Q: The target is macrophage migration inhibitory factor (MIF) from Clostridia: MPYIQISMSEKLDDKKIESLKAMLGEKIALLPGKSEAVLMIQIDDGKTMFFAGEAGKCAMVQVHLYKESPKEAKALFSSEVLKSLSEMADLPIDRIFLNFAEHSEWATRGSLK

The starting nanobody, numbered sequentially, is: QVQLVESGGGVVQPGRSLRLSCAASGSVSSILLGGWYRQAPGKQRELVASIWSKGGYANYADSVKGRFTISRDNSKNTMYLQMNSLKPEDTAVYYCYAISMYIDSGGNYVFDRYWGQGTQVTVSS

Computed backbone of the complex, before any changes:
Amino acid sequence: MPYIQISMSEKLDDKKIESLKAMLGEKIALLPGKSEAVLMIQIDDGKTMFFAGEAGKCAMVQVHLYKESPKEAKALFSSEVLKSLSEMADLPIDRIFLNFAEHSEWATRGSLK
Amino acid sequence: QVQLVESGGGVVQPGRSLRLSCAASGSVSSILLGGWYRQAPGKQRELVASIWSKGGYANYADSVKGRFTISRDNSKNTMYLQMNSLKPEDTAVYYCYAISMYIDSGGNYVFDRYWGQGTQVTVSS
């Protein structure tokens, strides 16, 4: 039951938003037991953001997972997502960051799993 | 470097089975993940199945779930795709692939992707 939130300083047009959503749907399958069918995505573009004291040209990817995923799978997922986001959004790779939050408890379909 | 050699394709009638093989050589201990993509004429290449080297977790495209099974024989460094209940829409060139991982001198994960030569599978009545 993954949830991915992307915050970015630059505004993206609708075609880029759709491409980003499609890329995440493809890449989530790199994490064992995860698929696009259970993936929620939130994209917050055009945000006031600073990194290293400099405005703009940056993004943060927060990946929320139910239970733990293997380190190597998370590393591969991170590498592919960050590269694709940098290319799709025309953002410097060194101004994009990603973290994982792995949760032991997740409620779905009206109940705690 | 990793080299992948595919075999097992062919022409079969609907409802029949085929098994694809993908033999790996070279730096095989570095392989993290492998599997098959397929590409039908005029279509984009799509993932069919993948399998992790550790733990053997497998993932399948919805269109092949329950009909295809991916497996590994680590003693032969070979992956297999058992394709049962084949349908005309399974007709494609099947490409095995592998992703290798190493850690560079700076401590960074580096991933490389390798492709087999492709194997034609034709399902026709």
């Amino acid at each position: 039951m993954p949830y991915i939130q992307i915050s970015m300083s630059e505004k993206l047009d609708d075609k880029k938003i759709e491409s980003l959503k499609a890329m995440l749907g493809e890449k989530i399958a790199l994490l064992p037991g995860k698929s696009e069918a259970v993936l929620m995505i939130q994209i917050d573009d055009g945000k006031t953001m600073f990194f290293a004291g400099e405005a703009g040209k940056c993004a943060m990817v927060q990946v929320h997972l139910y239970k733990e995923s293997p380190k190597e799978a998370k590393a591969l997922f991170s590498s592919e997502v960050l590269k694709s986001l940098s290319e799709m959004a025309d953002l410097p790779i060194d101004r994009i960051f990603l973290n994982f939050a792995e949760h032991s408890e997740w409620a779905t379909r009206g109940s705690l799993k | 470097q990793v080299q992948l050699v595919e075999s097992g394709g062919g022409v079969v009638q609907p409802g029949r089975s085929l098994r694809l093989s993908c033999a790996a050589s070279g730096s095989v201990s570095s392989i993290l993940l492998g599997g098959w993509y397929r590409q039908a004429p005029g279509k984009q290449r799509e993932l069919v199945a993948s399998i992790w080297s550790k733990g053997g977790y497998a993932n399948y495209a919805d269109s092949v779930k329950g009909r295809f099974t991916i497996s590994r024989d680590n003693s032969k460094n070979t992956m297999y795709l058992q394709m049962n209940s084949l349908k005309p829409e399974d007709t494609a060139v099947y490409y095995c692939y592998a992703i290798s991982m190493y850690i560079d001198s700076g401590g960074n994960y580096v991933f490389d992707r390798y492709w087999g030569q492709g194997t034609q599978v034709t399902v026709s009545s």

A: All structures and effects here come from comparing computed predictions, not from measurements.

Q: Is the W52P/Y57V variant predicted to be the better binder?

A: No, predicted far worse, with no reliable placement on the target. In the starting design, our template, CDR2's W52 rests on target L30, P32 and A73, while Y57 touches P32 and G33 and hydrogen-bonds to G33's backbone. Proline and valine probably cannot fill in for those large rings.

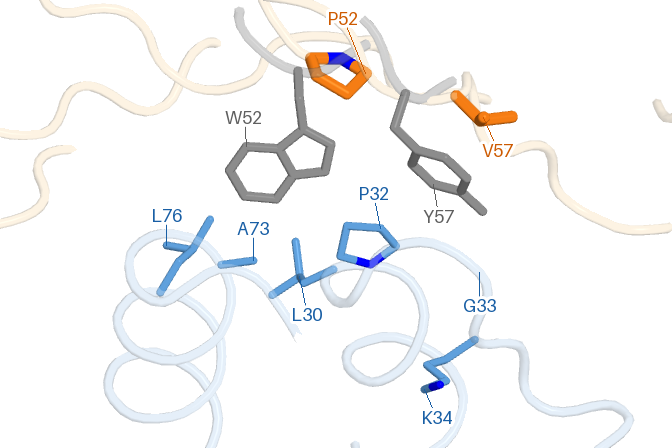
W52P/Y57V near target L30, P32, G33 and A73, with old side chains gray, new ones orange and target residues blue. These views use one predicted model apiece and draw its polar contacts as dashes; the description keeps to bonds found in a majority of the models.

Q: What is your estimate of how L32F/M101F/Y109S affects binding?

A: It weakens binding, by this estimate. In CDR1, F32 keeps leucine's contacts with target E72 and L76. In CDR3, F101 keeps E72 and adds A75, but S109 only grazes A75, where tyrosine packed. Losing that ring may outweigh the gain.

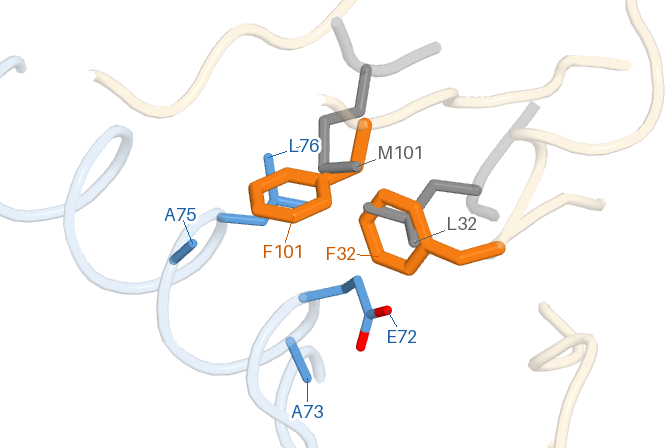
L32F and M101F beside target E72, A75 and L76.

Q: Rate Y57M/I99F/F111W as a modification.

A: Very harmful, most likely. M57 loses the hydrogen bond to target G33. In CDR3, F99 adds E80 to its L76 contact, while W111 trades A75 and S79 for E72, which binder M101 releases. New hydrogen bonds elsewhere do not compensate, and the bulkier rings may fit this helix poorly.

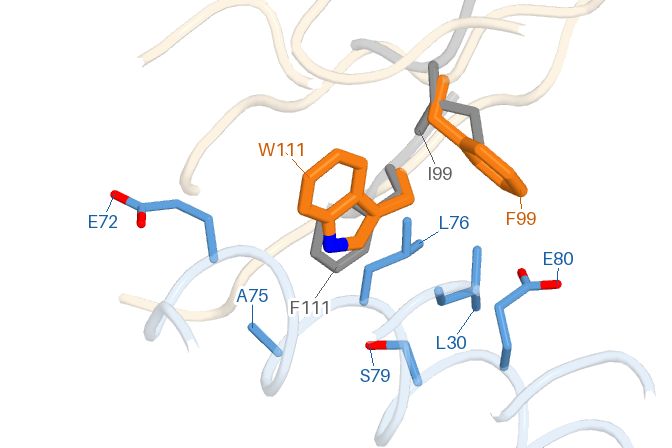
F111W and I99F against target E72, A75, L76, S79 and E80.

Q: Is Y109S/R113N predicted to bind better?

A: No, predicted much worse, and the binder shifts position. Serine again hardly reaches target A75, and the shorter, neutral N113 loses CDR3's salt bridge to target E80. Both losses plausibly contribute.

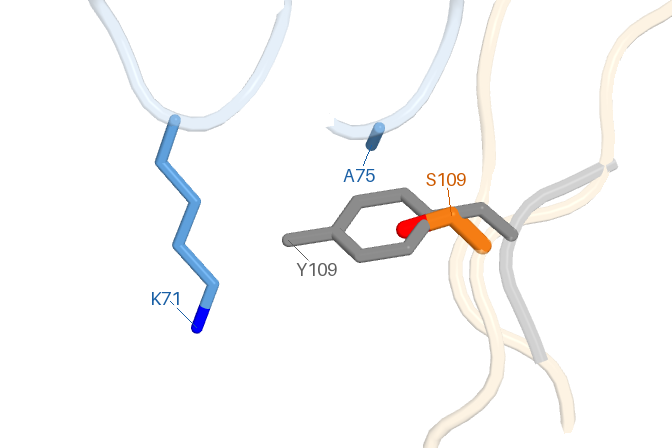
Y109S near target K71 and A75.

Q: Does V28T/A58T strengthen, weaken or preserve binding?

A: It roughly preserves it, by this estimate. Neither CDR1 position 28 nor CDR2 position 58 steadily touches the target, before or after. The template stays.

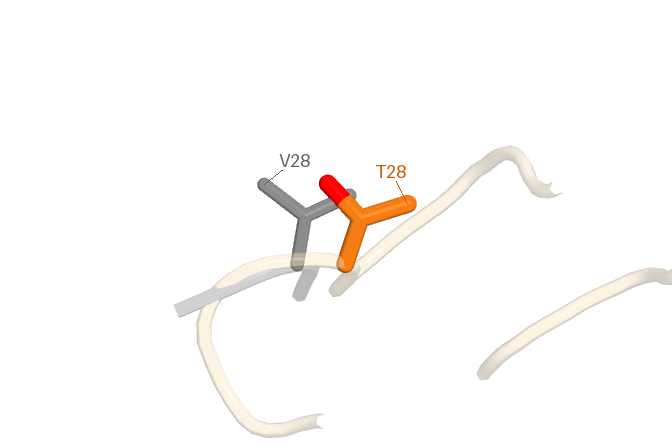
V28T, with no target residue close enough to draw.

Q: How would you rate L32W/L33Y?

A: Most likely very harmful. In CDR1, Y33 packs on target L30 and L76, which leucine only brushed, and hydrogen-bonds to A29's backbone. But W32 loses E72 and L76. The two large rings may be hard to accommodate together.

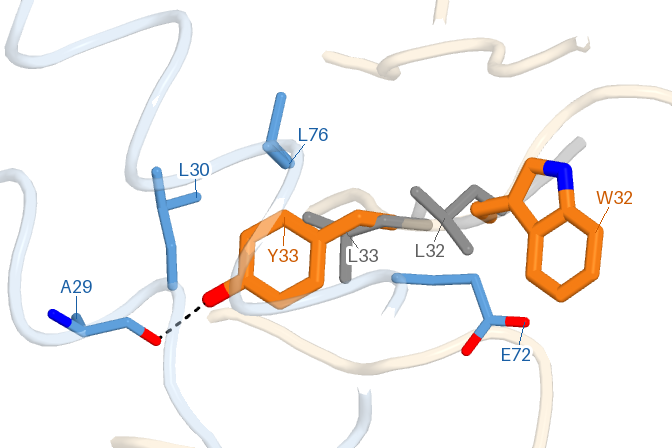
L32W/L33Y around target A29, L30, E72 and L76.

Q: Is V28T/L33H/V110L predicted to be the better binder?

A: Yes, predicted better, and it becomes the template. H33 settles against target L30 and L76. Binder W52 gains L76 and a hydrogen bond to L30's backbone, and framework Y37 bonds to target E26. T28 and CDR3's L110 make no lasting contact, so histidine's compact ring is the likeliest contributor, though it is not isolated.

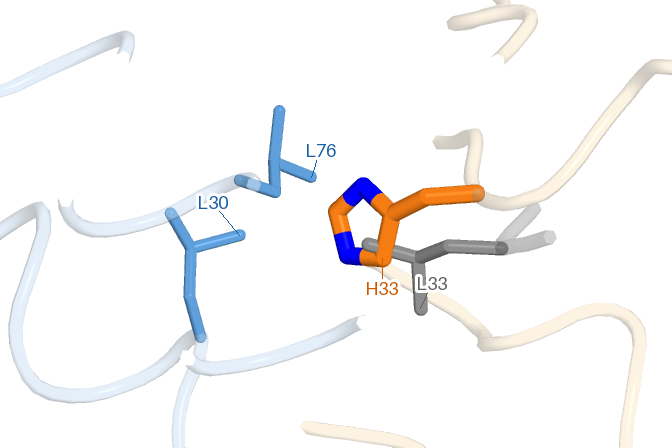
L33H beside target L30 and L76.

Q: What is your estimate for W52N/Y109W?

A: It greatly weakens binding, by this estimate, leaving no dependable binding position. Small, polar asparagine probably cannot replace tryptophan against target L30, A73 and L76. Y109's packing on target K71 and A75 is altered too, so the cause is uncertain.

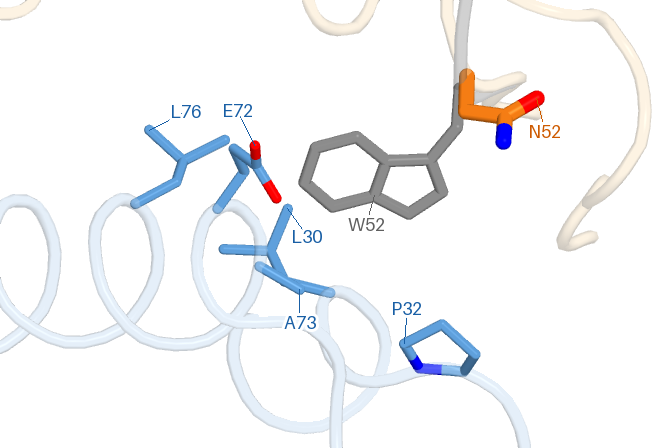
W52N laid onto the template's pose, near target L30, A73 and L76.

Q: Rate K54H/Y57N/I99L.

A: Very harmful, most likely. CDR2's H54 just brushes target E72, where lysine had no steady contact, and L99 retains L76. N57 loses target P32, which suggests that the tyrosine ring's packing against proline matters.

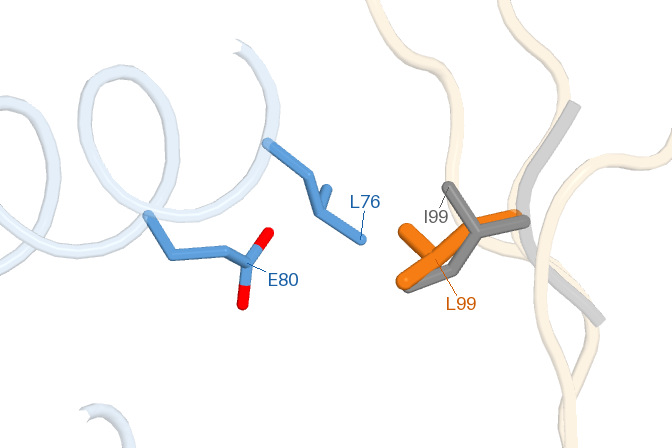
I99L near target L76 and E80.

Q: Is Y57V/F111L predicted to improve on the template?

A: No, predicted far worse. V57 loses target P32, and L111 keeps A75 and L76 but loses S79. Target L30 also loses its contact with binder H33 and its hydrogen bond with W52. The smaller side chains may loosen the wider interface.

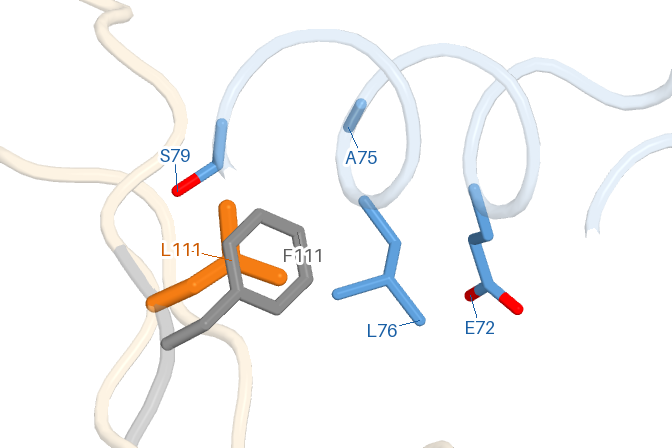
F111L facing target A75, L76 and S79.

Q: Would W52F/Y57L/I99V strengthen, weaken or preserve binding?

A: Weaken it, by this estimate. L57 still reaches target P32, and V99 still reaches L76. F52 touches P32 and A73 but gives up L30 and L76. Lacking tryptophan's ring NH, it also cannot donate the hydrogen bond to L30.

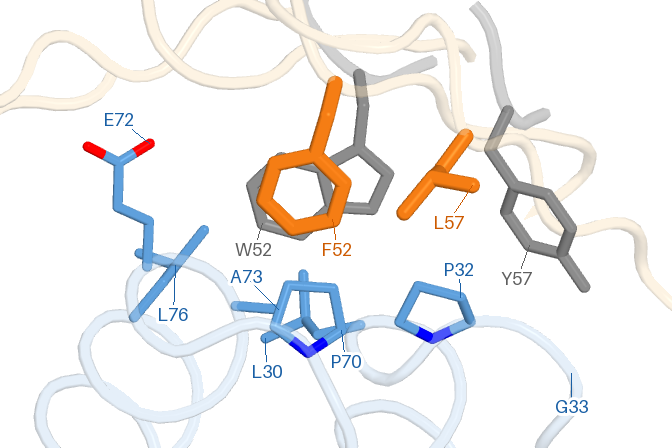
W52F and Y57L near target L30, P32, A73 and L76.

Q: How do you rate M101Y/F111Y?

A: Most likely very harmful, with no trustworthy pose. M101 lay against target E72, and F111 against A75, L76 and S79. A hydroxyl might be unwelcome on that largely nonpolar patch, but the stiffer, bulkier Y101 could also be responsible.

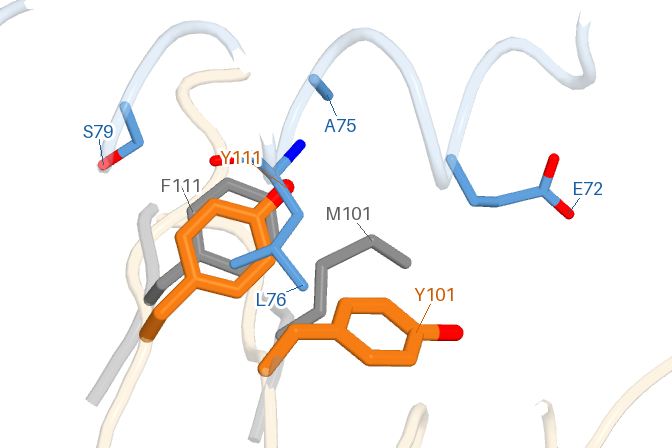
F111Y and M101Y by target E72, A75, L76 and S79.

Q: Is N59T/Y109W predicted to bind better?

A: No, predicted comparable, so the template stays. CDR2's T59 loses asparagine's hydrogen bond to target A29's backbone. W109 keeps K71 and A75 and adds E72, which gains binder W52 but loses L32 and M101. Tryptophan seems tolerable at 109, pointing to W52N in the earlier pairing.

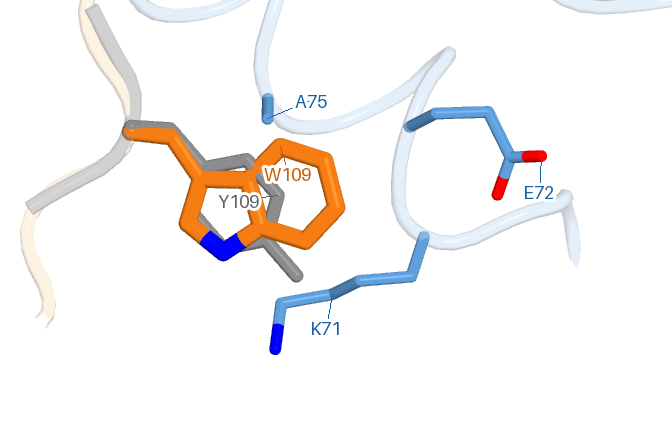
Y109W against target K71, E72 and A75.

Q: What does your estimate say about F111L/R113I?

A: It weakens binding sharply, by this estimate, and no convincing pose emerges. Isoleucine removes a positive charge near target K27, but also the salt bridge to E80. Leucine meanwhile offers the target helix less surface than phenylalanine.

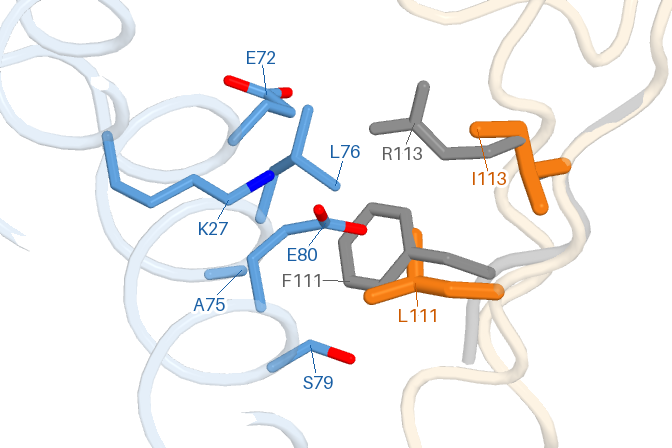
F111L/R113I laid onto the template's pose, near target K27, L76, S79 and E80.

Q: Rate L32F/N59S/I99T.

A: Very harmful, most likely. F32 adds target L76 to E72, and the more polar T99 still touches L76, but S59 loses the bond to A29. Binder H33 and W52 both come away from target L30, which may be the main cost.

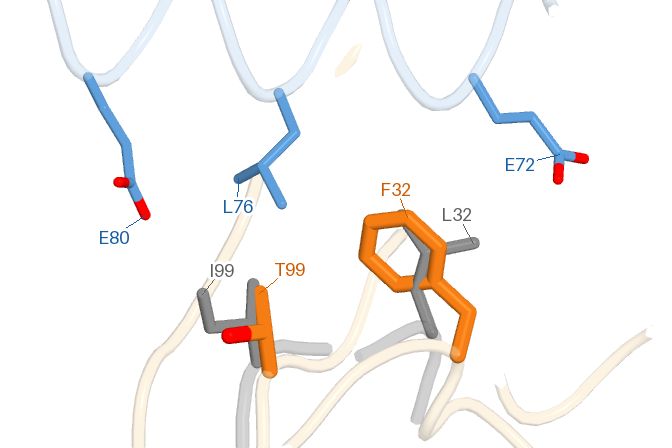
L32F and I99T near target E72, L76 and E80.

Q: Is L32A/G34S predicted to be the better binder?

A: Yes, predicted better, and it becomes the template. Alanine gives up target E72, and CDR1 position 34 has no steady contact either way. Binder W52 now packs on E72. Trimming position 32 may make room for it, or serine may steady the loop, but the contacts cannot settle this.

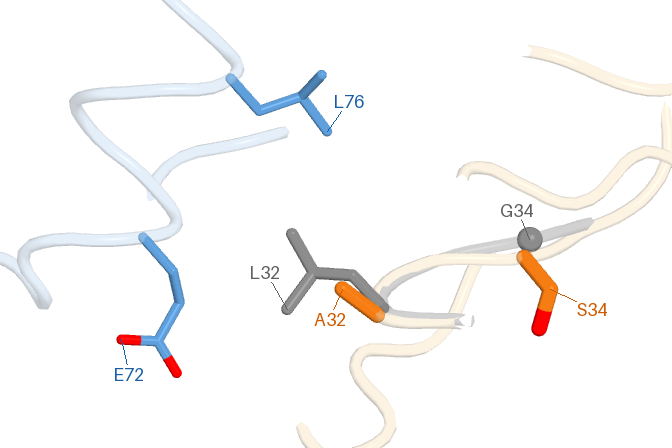
L32A/G34S near target E72 and L76.

Q: How do you estimate Y57L/F111M affects binding?

A: It weakens it, by this estimate. L57 keeps target P32 but loses the hydrogen bond to G33 that tyrosine makes in this template. M111 retains A75, L76 and S79, though a flexible chain may fit less snugly than a ring.

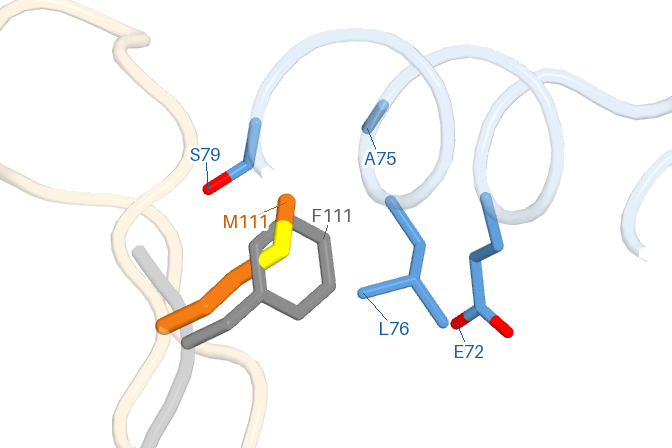
F111M against target A75, L76 and S79.

Q: Which design is best overall?

A: The one carrying V28T/L32A/L33H/G34S/V110L. It is predicted to bind better than the start, with moderate confidence in its interface: QVQLVESGGGVVQPGRSLRLSCAASGSTSSIAHSGWYRQAPGKQRELVASIWSKGGYANYADSVKGRFTISRDNSKNTMYLQMNSLKPEDTAVYYCYAISMYIDSGGNYLFDRYWGQGTQVTVSS

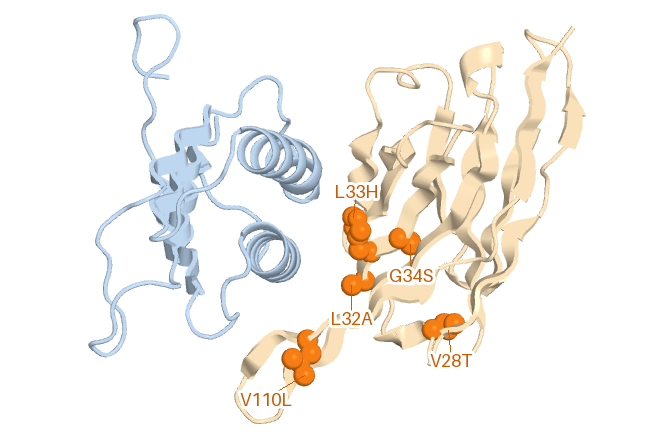
The final complex, target pale blue and binder pale orange, with changed side chains as orange spheres.

Q: What does this target want from a binder?

A: The predictions favor aromatic and nonpolar cover over the helical surface around target L30 and L76. Binder W52 spans L30, E72, A73 and L76 and hydrogen-bonds to L30's backbone, with H33 covering the same two leucines. Y57 supplies a ring against target P32 and a bond to G33, and Y37 bonds to E26.

In CDR3, they favor I99 on target L76, M101 on E72, a large aromatic at 109 on K71 and A75, phenylalanine at 111 across A75, L76 and S79, and arginine at 113 paired with E80.

They argue against large rings at binder position 32, serine at 109, and replacing W52, Y57, I99, M101, F111 or R113. Because every variant combines changes, these single-position preferences remain inferences.